# A minibinder against serine O-acetyltransferase

The target was serine O-acetyltransferase from Alphaproteobacteria.

Target sequence: MILFGIEVPARLAIGPGLVIPHSNGIVIGAGAIGSDVTIYQGVTFGANLADFDFDMDQRPIVEDKVIVTAGAKVIGSVRLGTGAVIGANAVVLSDIPPNMLAVGIPAIARARSKV

Starting binder: SPAENLSPAQREQLREYKRMLLDLLDQVLADGDITESQYRRVRAEAEGIEDDPRALLPILKEIVRLVKENAAQ

All structures here were predicted, and every verdict on binding came from scoring those models, with nothing measured.

## Around the target's I105, L49 and P106

The first mutant, D33->Q, was superior to the starting design by the score and became the baseline. Position 33 lay in a binder loop, where aspartate and glutamine alike only grazed the target's I105. Shedding a charge beside a nonpolar side chain may have helped, but the contacts offered no clear explanation.

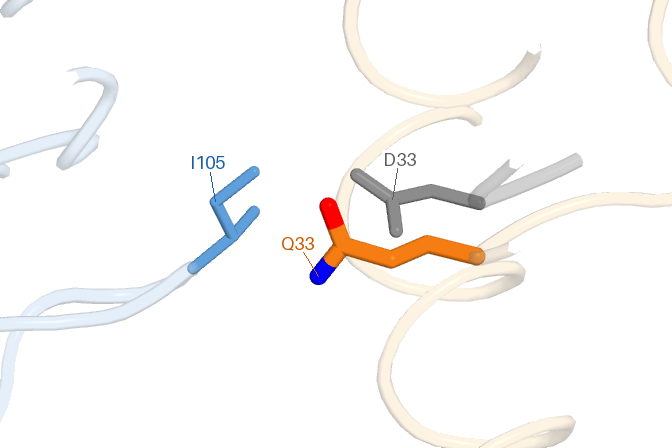
D33->Q beside the target's I105, with the old side chain in gray, the new one in orange and target residues in blue. Throughout, dashed lines are the polar contacts of just the one model drawn; the description keeps to bonds found in a majority of the models.

Y17->M/Q33->L was predicted to be harmful and was dropped. In helix 1, methionine kept the tyrosine's contact with the target's L49 and added G46, while leucine at 33 still just brushed I105. Binder L57 also reached L49, but Q13 left the target's F54 and D23 lost its salt bridge to the target's K73. Neither substitution could be blamed individually.

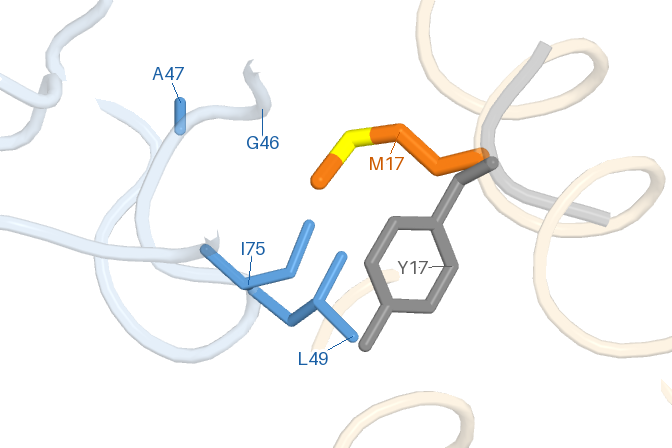
Y17->M with the target's G46, A47, L49 and I75.

V64->L, in helix 3, was inferior by the score. Valine had rested against the target's P106, whereas leucine only skimmed L93, I105 and P106. Binder V67 and K68 came away from I105 and P106 respectively, and Q13 from F54. The longer side chain probably propped this end of the helix off the surface.

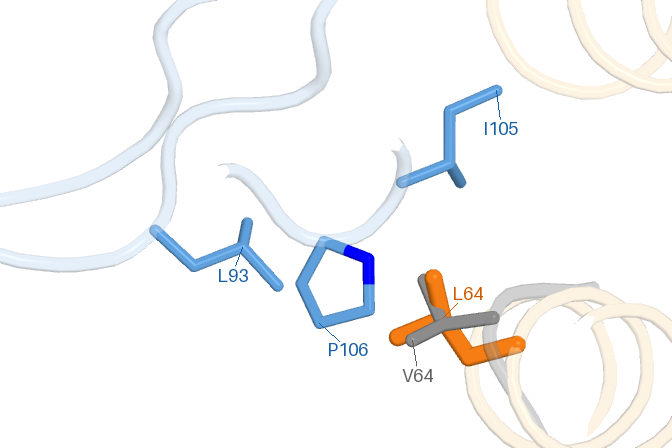
V64->L with the target's L93, I105 and P106.

Y17->D was expected to hurt, and the baseline stood. Aspartate still met the target's L49, and binder L21 and L60 now contacted that leucine too. Those additions evidently did not make up for replacing a broad aromatic ring with a small carboxylate, which is costly to strip of water against a hydrophobic patch.

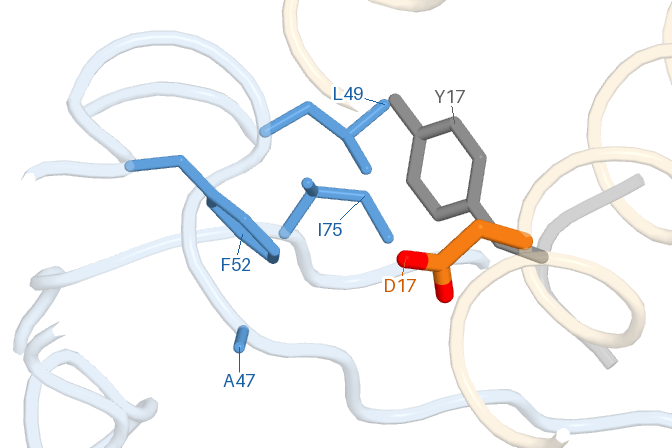
Y17->D with the target's A47, L49, F52 and I75.

## Facing the target's strands and L93

L60->A was predicted to be very harmful. This helix 3 leucine had only a glancing contact with the target's L93, yet the alanine mutant could not be placed on the target with confidence. I suspect the leucine filled space that supported the binder's helices or their seating, a role that its direct contacts understated.

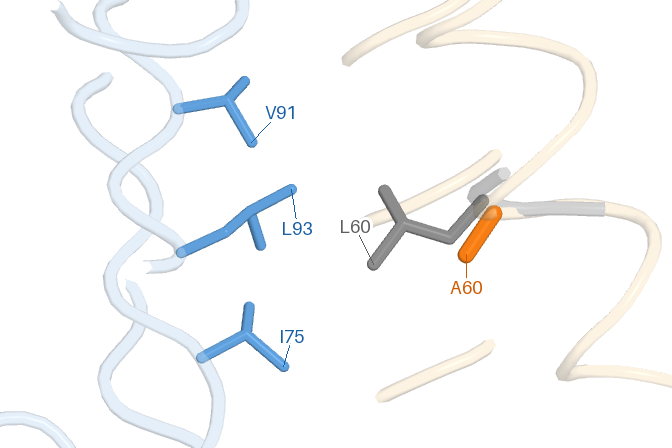
L60->A laid onto the earlier design's pose, with the target's I75, V91 and L93.

M20->E was also far inferior by the score, and it yielded no reliable model of the complex. From helix 1, methionine had lain across the target's strand residues T44, K73 and I75. A nearby lysine might seem to invite glutamate, but methionine was probably using the aliphatic stem of K73 as part of a nonpolar surface, where a buried charge would fit badly.

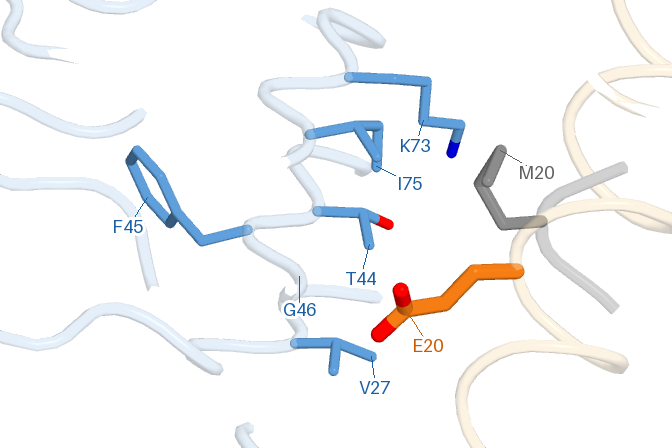
M20->E with the target's V27, T44, F45, G46, K73 and I75.

## Helix 1 near the target's E7 and R59

E12->Q was predicted to be harmless but brought no gain, so it was not kept. Binder E12 had sat close to the like-charged E7 of the target, and glutamine made only marginal contact there. Any repulsion it relieved was apparently minor, as is common between solvent-exposed charges.

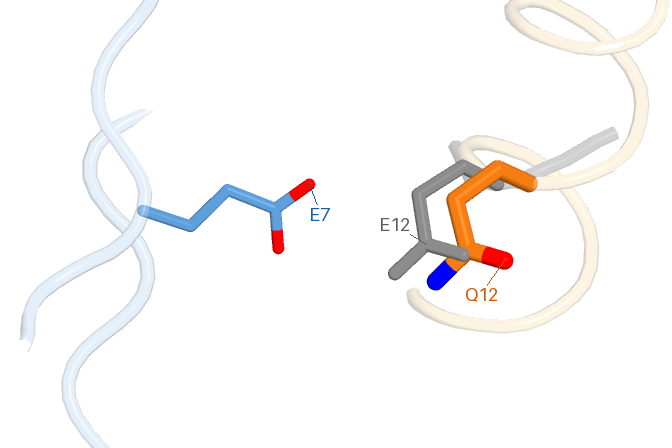
E12->Q beside the target's E7.

Q13->E was expected to help, and it joined Q33 in the baseline. Glutamate preserved the glutamine's packing against the target's F54 and added a salt bridge to R59. Binder P2 picked up the target's F52 and P53 picked up L49, although the bridge from D23 to the target's K73 disappeared. The likely advantage was a side chain of the same shape that now complemented the arginine's charge.

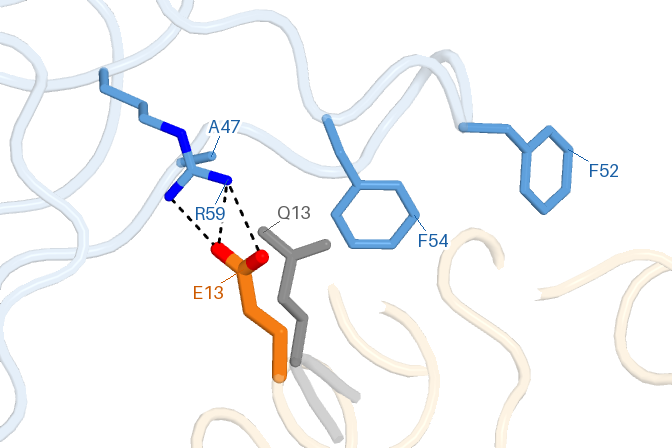
Q13->E with the target's A47, F52, F54 and R59.

## The nonpolar faces of helices 1 and 3

By the score, V64->Y was far inferior to the new baseline. Valine's contact with the target's P106 gave way to a complex with no dependable arrangement. Together with the earlier leucine, this suggested a tight space under helix 3 that tolerated a bulky ring even less than a modestly longer chain.

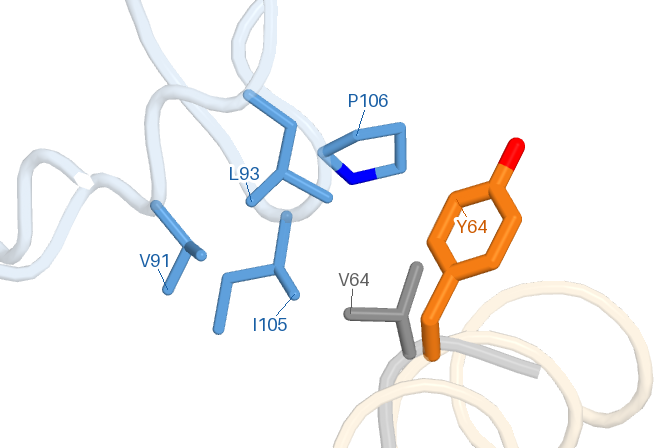
V64->Y with the target's V91, L93, I105 and P106.

L14->M/V67->I was predicted to be strongly harmful. In helix 1, L14 had nestled against the target's L49 and F54; methionine held no consistent target contact, and binder E13 lost F54 as well. In helix 3, isoleucine met the target's I105 just as valine had. The visible losses clustered around position 14, but V67->I was never tried alone and could have contributed.

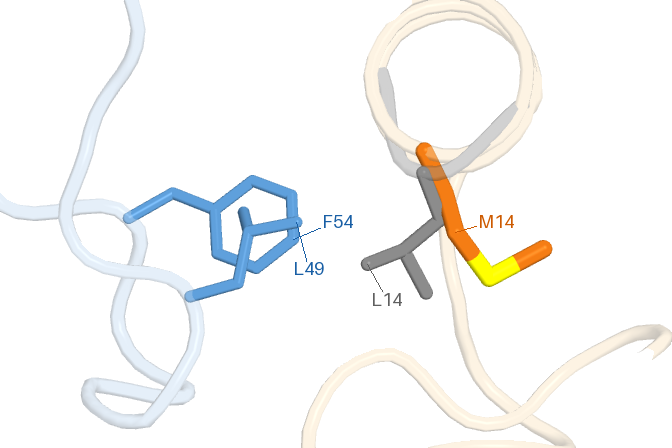
L14->M with the target's L49 and F54.

L60->N was expected to hurt badly. In this baseline the leucine leaned on the target's I75, and with asparagine the binder's placement became uncertain. Asparagine is much closer to leucine in size than alanine is, but polar, so the two mutants together implied a need for hydrophobic bulk.

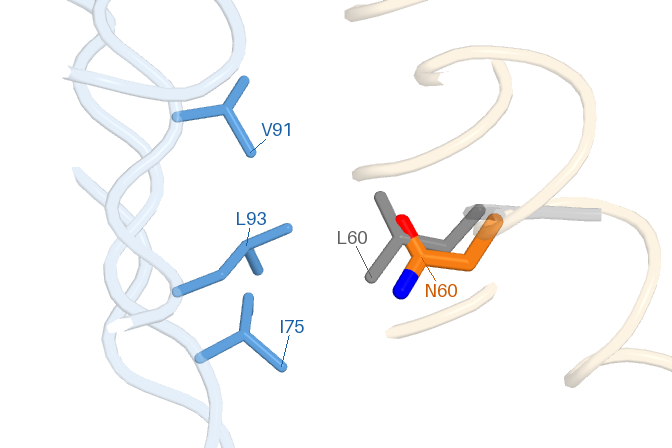
L60->N laid onto the earlier design's pose, with the target's I75, V91 and L93.

P53->L, near the start of helix 3, came out inferior by the score. Proline had fitted against the target's L49 and F52, and leucine traded both for F54. The compact ring probably matched this loop better, and proline's ease in the first turn of a helix may also have mattered.

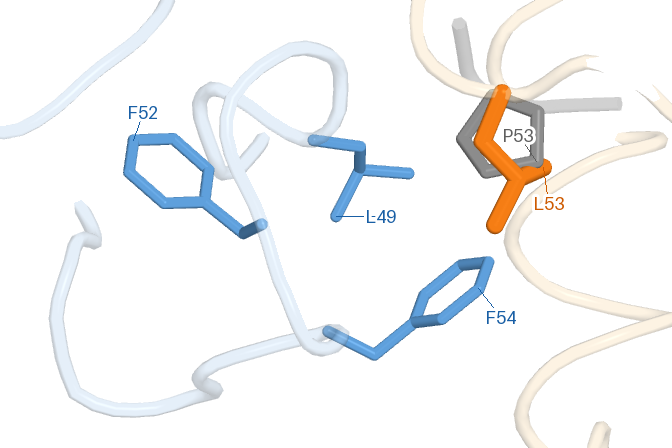
P53->L with the target's L49, F52 and F54.

The prediction for E13->P/L24->E, both in helix 1, was that it would be very harmful. E13 had engaged the target's F54 and R59, and L24 had covered V91, but the mutant gave no trustworthy docked structure. Proline removes the salt-bridging group and can kink a helix, while glutamate brings charge to a nonpolar contact. Either could have been enough.

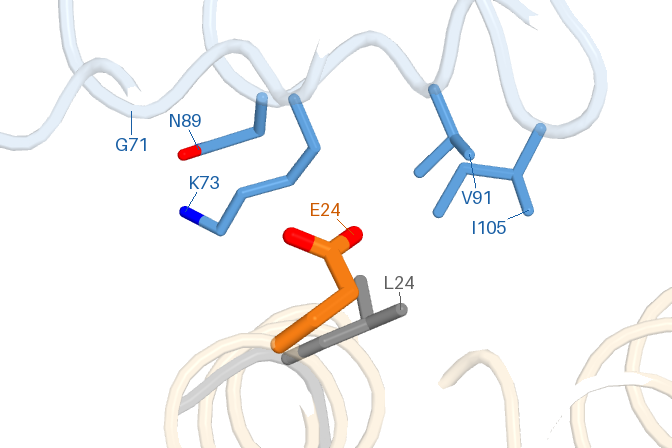
L24->E laid onto the earlier design's pose, with the target's G71, K73, N89, V91 and I105.

## Around the target's F52–F54 loop and N89

E12->R/I59->T was far superior by the score, and both substitutions entered the baseline. Neither position, in helices 1 and 3 respectively, had a stable target contact before or after. Elsewhere, binder Q10 gained a hydrogen bond to the target's F52 backbone, and Y17 settled against G46 and hydrogen-bonded to the A47 backbone. Binder P2, L14 and E16 loosened from the target's F52, F54 and V27 respectively. The benefit seemed indirect, perhaps a reseating of helix 1, and could not be assigned to either substitution.

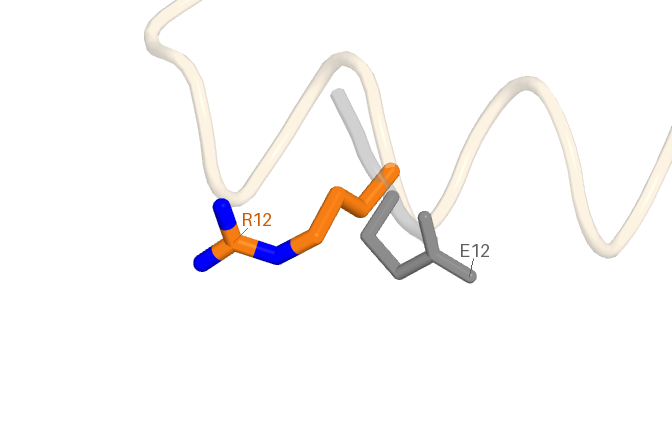
E12->R, with no target residue close enough to be drawn.

L14->V was expected to hurt. Valine actually pressed against the target's F54, which leucine by now only grazed. Binder P2 and L6 gained the target's F52 and F54, and R12 formed a salt bridge with the target's E7. However, binder Q10 lost its backbone hydrogen bond, Y17 left F54 and L57 left L49. Leucine's shape may have served mainly to position its neighbors, which would also fit the methionine result.

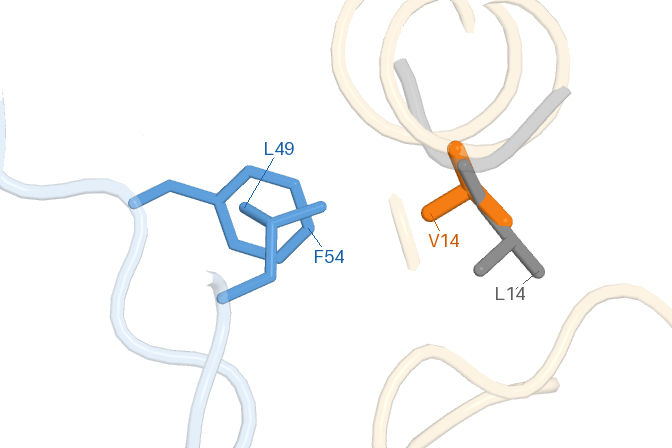
L14->V with the target's L49 and F54.

Q27->T, toward the far end of helix 1, was predicted to be harmless, scoring about level with the baseline, and was not adopted. Threonine lay against the target's N89 as glutamine had, and binder E16 regained the target's V27. A shorter polar side chain apparently served this spot equally well.

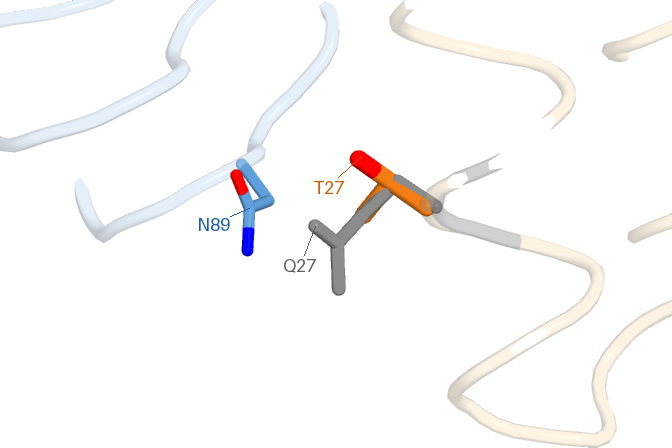
Q27->T beside the target's N89.

P2->E, in the binder's N-terminal loop, was far inferior by the score. Proline had no persistent target contact in this baseline, whereas glutamate lay against the target's F52. Binder L6 and the Q10 hydrogen bond both let go of F52, and Y17 lost G46. New contacts from binder R12, E16 and L60 to the target's E7, V27 and I75 did not compensate. Glutamate may have displaced better partners from F52, or been unwelcome near the target's acidic D51 and D53.

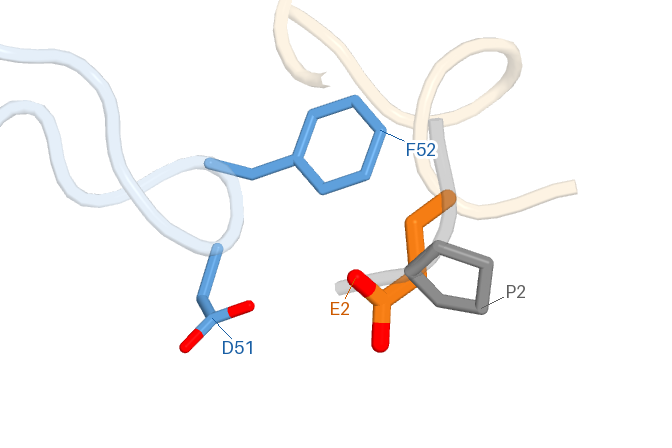
P2->E with the target's D51 and F52.

## The whole interface

The best design carried E12->R/Q13->E/D33->Q/I59->T. It was far superior to the start by the score, and its interface was predicted with confidence.

Final binder: SPAENLSPAQRRELREYKRMLLDLLDQVLADGQITESQYRRVRAEAEGIEDDPRALLPTLKEIVRLVKENAAQ

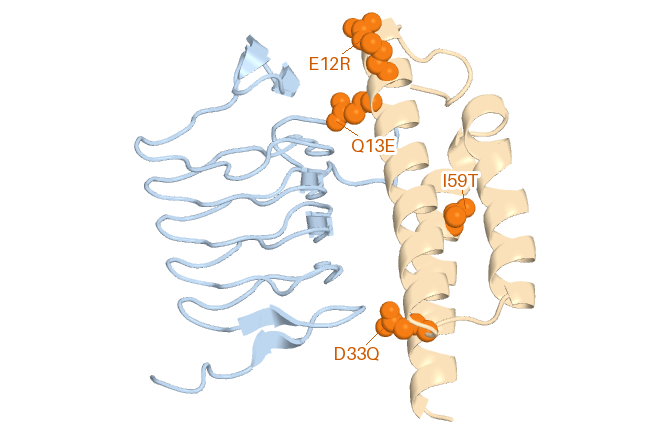
The final complex, with the target in pale blue, the binder in pale orange and side chains that differ from the start as orange spheres.

The predictions favored a largely nonpolar face built from helices 1 and 3. On helix 1, that meant tyrosine at 17 over the target's G46, L49 and F54, methionine at 20 across T44, K73 and I75, and leucine at 24 on V91, though the last was changed only in a pair. On helix 3, they favored proline at 53 against the target's F52, hydrophobic bulk at 60 and a small valine at 64 against P106. Binder L56 and L57 covered the target's L49, while V67 and K68 met I105 and P106; none of these was tested alone.

The favored polar contacts were a glutamate at 13 paired with the target's R59 and hydrogen bonds from binder Q10 and Y17 to the target's backbone. Position 27 accepted glutamine or threonine, and 33 did better with glutamine than aspartate. Binder P2, L14 and the R12/T59 pair were worth keeping despite little direct contact.

The models argued against acidic residues at 2, 17 or 20, small or polar ones at 60, and larger ones at 53 or 64. They also gave no reason to chase a new contact or salt bridge at the expense of the fit along the target's loop from A47 to F54.